The target is an HTH arsR-type domain-containing protein, possibly a single domain of it.

Target sequence: MTTATQPSKAASDDACCSTASEGGLSEEAAEQVASLLKALADPVRLRLYSAIAARGEEVCVCDIPDVGVAQPTVSHHLRKLRDAGLVDCERRGTWVYYWAVPEALNAARDFMSGNAPGA

Starting nanobody binder, numbered sequentially along the chain: QVQLVESGGGSVQPGESLRLSCQASGRSIKFPSMAWYRQAPGKQRELVARINKVNIAKYGDSAWGRFTISRDNTRNTVYLQMTSLNVEDTAVYYCNGLYFRGDDDDYVPDYWGRGTQVTVSS

Modelled complex:
Amino acid sequence: MTTATQPSKAASDDACCSTASEGGLSEEAAEQVASLLKALADPVRLRLYSAIAARGEEVCVCDIPDVGVAQPTVSHHLRKLRDAGLVDCERRGTWVYYWAVPEALNAARDFMSGNAPGA
Amino acid sequence: QVQLVESGGGSVQPGESLRLSCQASGRSIKFPSMAWYRQAPGKQRELVARINKVNIAKYGDSAWGRFTISRDNTRNTVYLQMTSLNVEDTAVYYCNGLYFRGDDDDYVPDYWGRGTQVTVSS
């Protein structure tokens, strides 16, 4: 495979069930998926994300479950998750509230399941 | 120093459309998420829409189905396309960004624009 990527949906015959569009992921899509995967490639961040997502609601930073690391380290990990779009937050008075953004994983989920991401 | 500058407000008739924009100026700073809030006279400020770096949007009840938020990450700009406006949409619209400085979560600045007036009058 020197320069060519597997053909787009229009040209694909499917033996590999590829979901890649013409030429595979665009540079932008690849950066997006890679950023998501990097953010979750850490056991502490996986636990933090899952704990926040399990709440199904907004959670004050002070109520985020103890995952065995000190609070400054928790804040560092939460920032990495937010930078990847996996959580979001809002300041309310003196406290910051967090919530999960599970829709952000759609691009990575689609890539791993073999579906082409949009556009 | 970061400033959020809203534009695009004005007076329109019911049923018309407006597009607001908000651009960070001063320093090149990238917000993980940006939002539009609004405040009508005598009412509390309420969320209109929020969008994160990967273009996942969340809408307040009043905006659902009529407004669309979008952002241009390369220009650190957020837009609010408002359609089917009615008199109840009359308010000052504020741009908001929450930024974590690199290595320290203790600093969580809450940036607000000065607002842009939207007036819908019959």

All structures and changes in binding described here are computational predictions, not experimental observations.

## Round 1: S33H

Binder S33, in CDR1, hydrogen-bonds to D88 on a target strand and is changed to histidine. Of the starting design and the S33H variant, the better predicted binder is the starting design, by a wide margin. The variant cannot be placed reliably on the target. An imidazole ring may be too bulky for a site where a small hydroxyl reaches D88.

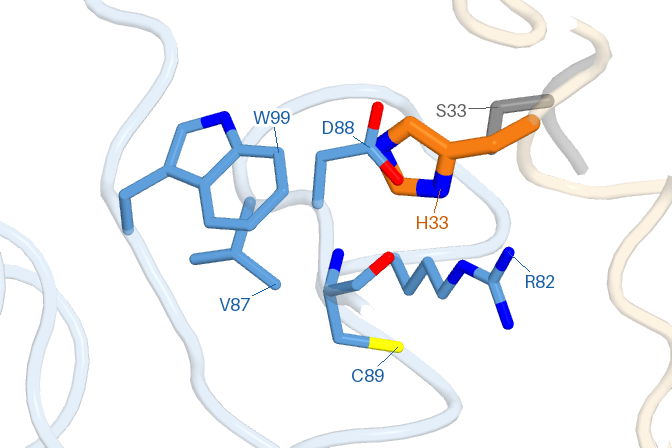
S33H laid onto the earlier design's pose, with the old side chain gray, the new one orange, and target R82, V87, D88, C89 and W99 blue. Only one of the repeated predictions is pictured each time, with dashes for its possible hydrogen bonds; the discussion ignores those that don't recur across predictions.

## Round 2: V108D

Binder V108, in CDR3, makes a backbone hydrogen bond to target R91. Predicted binding strength for V108D seems level with the starting design, which is kept. D108 retains the bond, plausibly because a main-chain contact depends little on the side chain. The new carboxylate forms no salt bridge with R91.

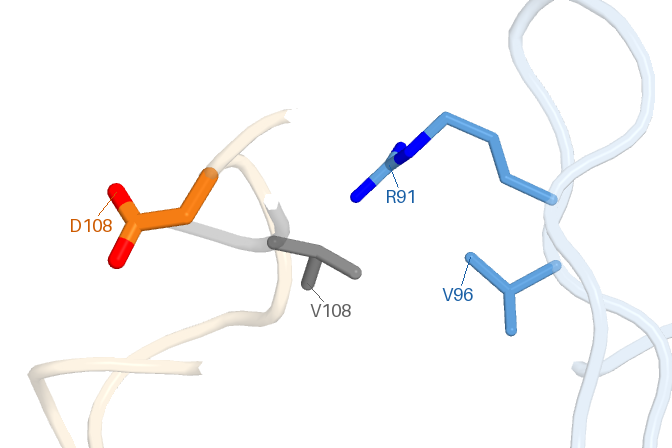
V108D beside target R91 and V96.

## Round 3: R50S

Binder R50, in CDR2, forms a salt bridge with target E90 and lies against target W99. When R50S is applied, binding is predicted to weaken, and the change is dropped. No dependable pose emerges. Serine has neither the charge to pair with E90 nor the reach to cover the tryptophan, which probably explains the loss.

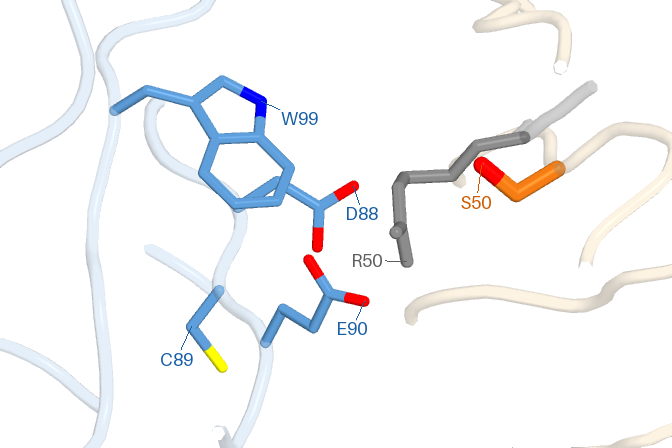
R50S with target D88, C89, E90 and W99.

## Round 4: K58R/V108A

Binder K58, in CDR2, forms a salt bridge with E58 in a target loop, while binder V108 has its backbone bond to target R91. Of the starting design and K58R/V108A, the better predicted binder is the variant, which becomes the best design so far. R58 only grazes target W99 and A100, and A108 lightly touches target R91 and V96. Elsewhere, binder D103 gains a salt bridge with target R79. The weaker local contacts do not explain the improvement, and neither change can be credited alone.

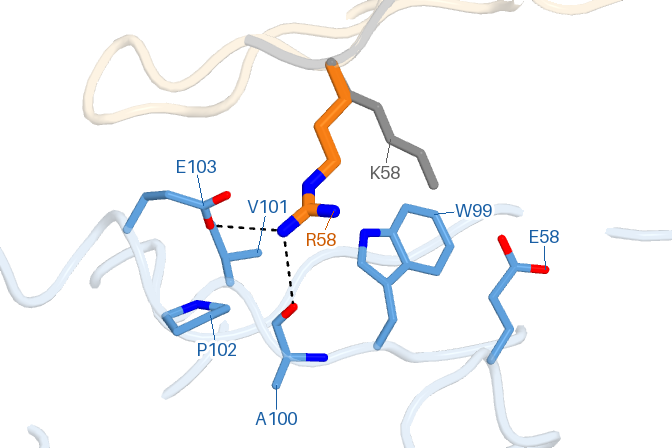
K58R with target E58, W99, A100, V101, P102 and E103.

## Round 5: R58T

Binder R58, in light contact with target W99 and A100, is changed to threonine. Modelled binding strength for R58T seems lower than for the best design so far, so arginine stays. The variant's placement is uncertain. A long, positive side chain may matter more than its sparse contacts suggest, given the acidic target residues E58 and E103 nearby.

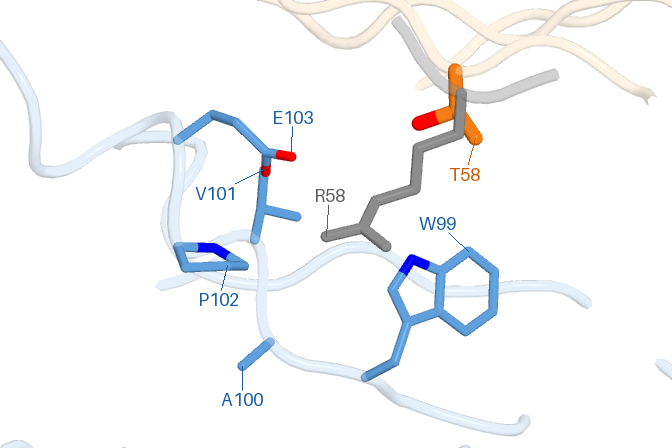
R58T with target W99, A100, V101, P102 and E103.

## Round 6: R58D

The same arginine, at the edge of target W99 and A100, now becomes aspartate. With R58D applied, binding is expected to weaken sharply, and arginine is again retained. The model finds no convincing complex. A loss larger than with threonine fits a preference for positive charge: threonine merely removes it, whereas aspartate could repel the target's carboxylates.

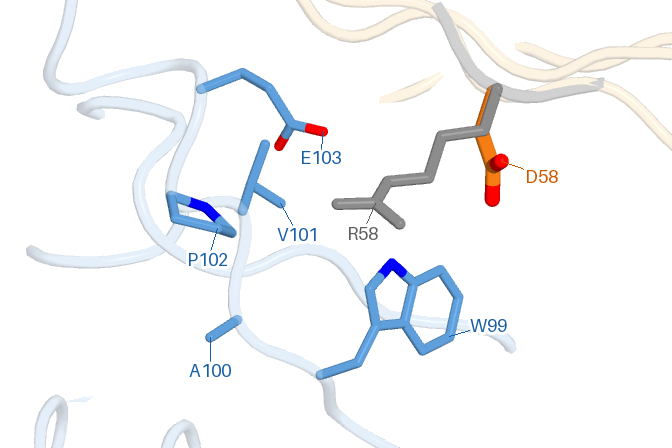
R58D laid onto the earlier design's pose, with target W99, A100, V101, P102 and E103.

## Round 7: S33A/F100Y

Binder S33 hydrogen-bonds to target D88, and binder F100, in CDR3, rests on target R82 and C89. Between the best design so far and S33A/F100Y, the prediction strongly favors the former, and both changes are discarded. The variant has no well-defined pose. Alanine removes a hydrogen-bonding hydroxyl and tyrosine adds one to a packed ring; either could be costly, and this round cannot separate them.

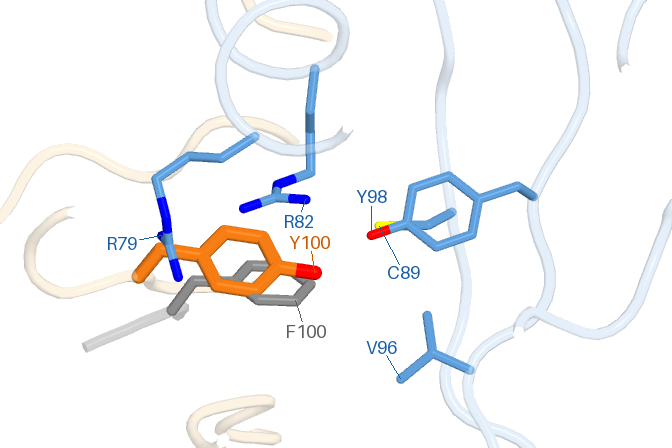
F100Y laid onto the earlier design's pose, with target R79, R82, C89, V96 and Y98.

## Round 8: I56T/R101L

Binder I56, in CDR2, lies against target V101 and the helical residues E103 and A104. Binder R101, in CDR3, has no lasting target contact. Computed binding strength for I56T/R101L seems far lower than for the best design so far, and neither change is kept. The binder's position becomes unclear. Smaller, more polar threonine may cover V101 and A104 poorly, but an indirect effect of R101L cannot be excluded.

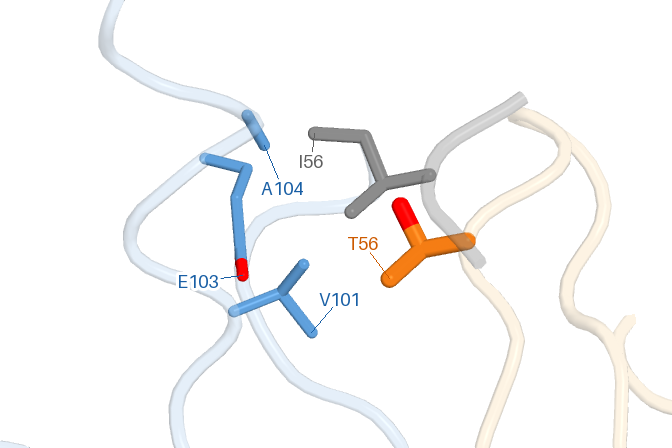
I56T with target V101, E103 and A104.

## Round 9: N52Y

Binder N52, in CDR2, brushes target G85, D88 and V101. When N52Y is applied, predicted binding falls steeply, so asparagine remains. No trustworthy pose is obtained. Light contact need not mean spare room, and the tyrosine ring probably crowds this part of the interface.

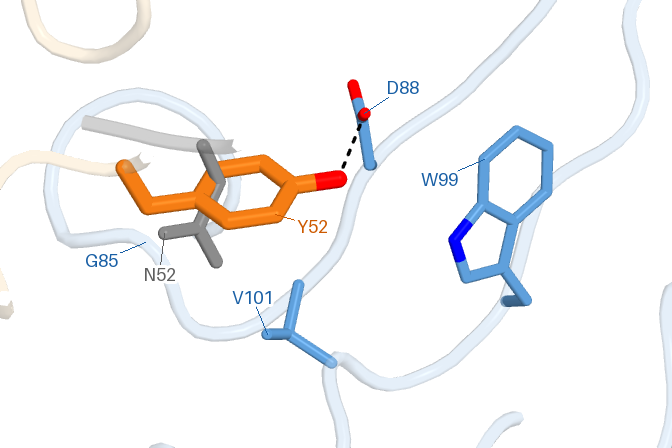
N52Y with target G85, D88, W99 and V101.

## Round 10: N55G

Binder N55, also in CDR2, makes no consistent contact with the target. Of the best design so far and N55G, neither is predicted to bind better, and the change is not adopted. G55 likewise stays clear of the target, although neighboring binder V54 now settles against target G85. The asparagine side chain appears dispensable.

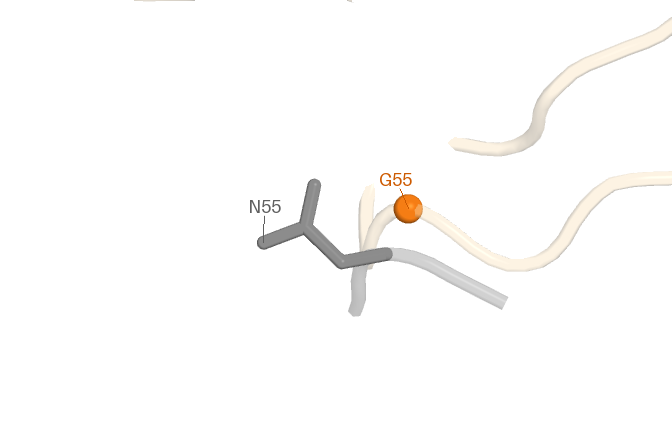
N55G, with no target residue close enough to be drawn.

## Round 11: D103E

Binder D103, in CDR3, forms a salt bridge with target R79 and lies against target H76, making hydrogen bonds that include one between backbones. Expected binding strength for D103E is about level with the best design so far, which stands. Binder E103 loses these interactions and only skims target S75. That so much can go at no evident cost suggests these contacts contribute little.

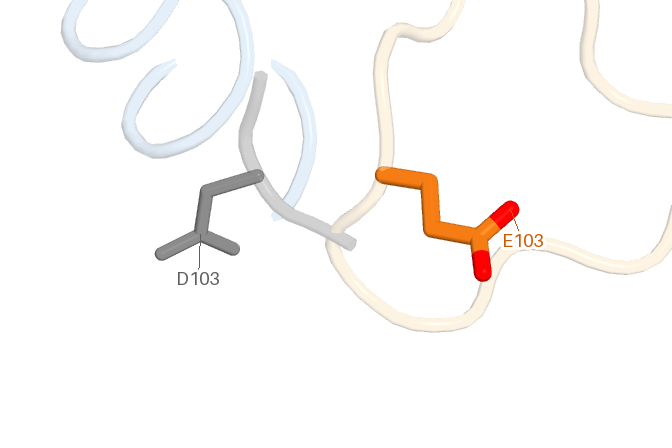
D103E, with the old binder laid onto the new pose and no target residue close enough to be drawn.

## Round 12: R101Q/D103Y

Binder R101 has no regular partner on the target, while binder D103 engages target H76 and R79. With R101Q/D103Y applied, binding should persist roughly unchanged according to the model, and the pair is not carried forward. Q101 makes no stable contact, and Y103 just reaches target R79. Unless the two effects cancel, neither charge seems essential.

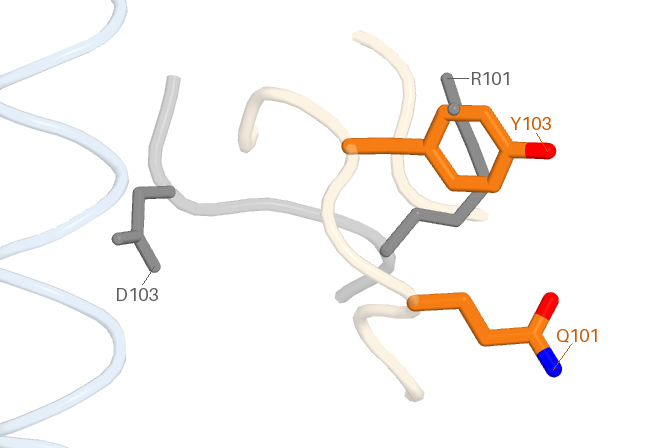
R101Q and D103Y, with the old binder laid onto the new pose and no target residue close enough to be drawn.

## Round 13: F100Y

Binder F100, which sits against target R82 and C89, is changed to tyrosine on its own. Of the best design so far and F100Y, the better predicted binder is the former, so phenylalanine stays. The variant's pose is unresolved. The added hydroxyl may lack room or a hydrogen-bonding partner. The loss is smaller than for S33A/F100Y, suggesting that removing the S33 hydroxyl carried a cost of its own.

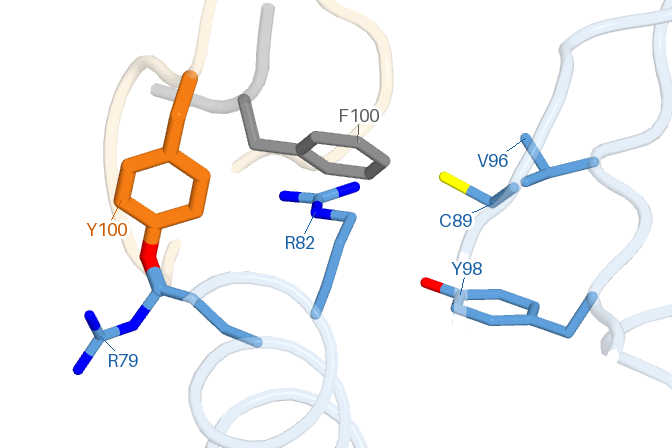
F100Y with target R79, R82, C89, V96 and Y98.

## Round 14: L98I

Binder L98, in CDR3, contacts C89 on a target strand. Predicted binding strength for L98I seems higher than for the best design so far, and the change is carried forward. I98 keeps C89 and also packs against target R91 and V96, while binder D105 gains contact with target S75. Branching nearer the backbone probably fits this strand surface better while preserving hydrophobic character.

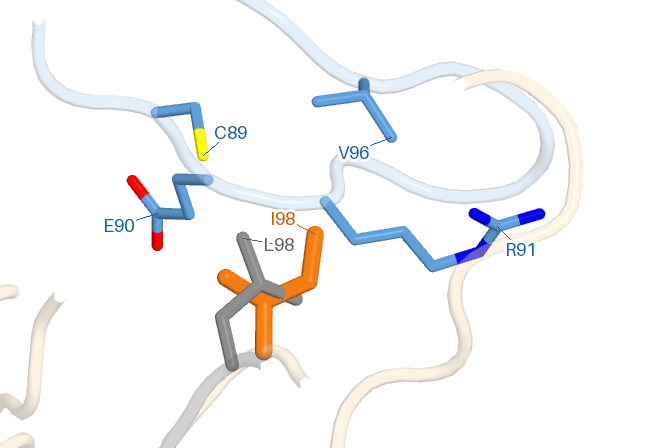
L98I with target C89, E90, R91 and V96.

## Round 15: P32D

Binder P32, in CDR1, makes only slight contact with R82 on a target helix. When P32D is applied, binding is predicted to strengthen, and the change is kept. D32 lies against R82 and forms a salt bridge with it, while binder D105 loses its own bridge to that arginine. Binder N52 gains packing with target D88, and binder F100 with target V96. The new charge pair and closer packing likely outweigh any repulsion between D32 and nearby target D83.

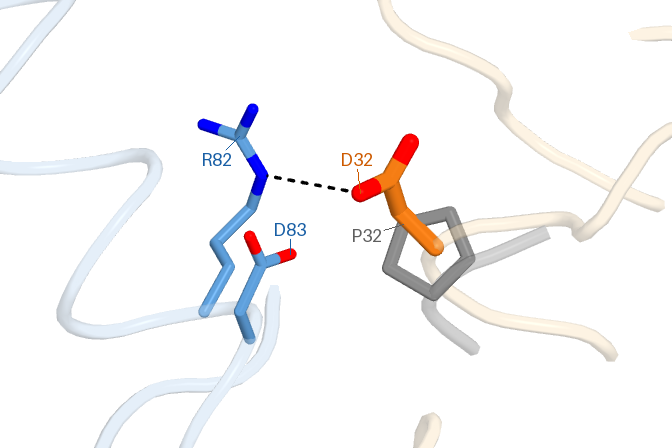
P32D with target R82 and D83.

## Final design and interface preferences

The best design overall carries P32D/K58R/L98I/V108A. It is predicted to bind far better than the starting design, with moderate confidence in the modelled interface.

Final sequence: QVQLVESGGGSVQPGESLRLSCQASGRSIKFDSMAWYRQAPGKQRELVARINKVNIARYGDSAWGRFTISRDNTRNTVYLQMTSLNVEDTAVYYCNGIYFRGDDDDYAPDYWGRGTQVTVSS

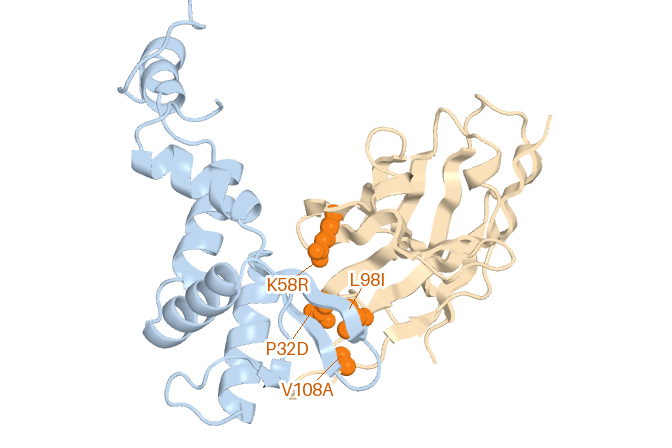
The final complex, with the target pale blue, the binder pale orange and side chains that differ from the start shown as orange spheres.

The predictions favor a binder that covers the target's strands with closely fitted nonpolar side chains. Binder I98 and F100 share target C89 and V96, extending to R91 and R82 respectively. Isoleucine is preferred to leucine at 98, and phenylalanine to tyrosine at 100. Binder I56 covers target V101, E103 and A104, though its importance was not tested alone.

Around this packing, the predictions favor complementary charges: binder D32 for target R82, R50 for target E90, and R58 for target E58, a salt bridge present in the final model. Both binder arginines also rest on target W99. Small polar residues suit binder positions 33 and 52, where serine bonds to target D88 and asparagine to the backbone of target G85. Binder Y37 with target E90, and binder K53 with target D83, add untested polar contacts.

Binder positions 55, 103 and 108 appear tolerant, with 108 bonding to target R91 through its backbone. The predictions argue against bulky rings at 33 or 52, an extra hydroxyl at 100, and short, uncharged replacements for the arginines at 50 and 58, with a negative charge at 58 especially disfavored.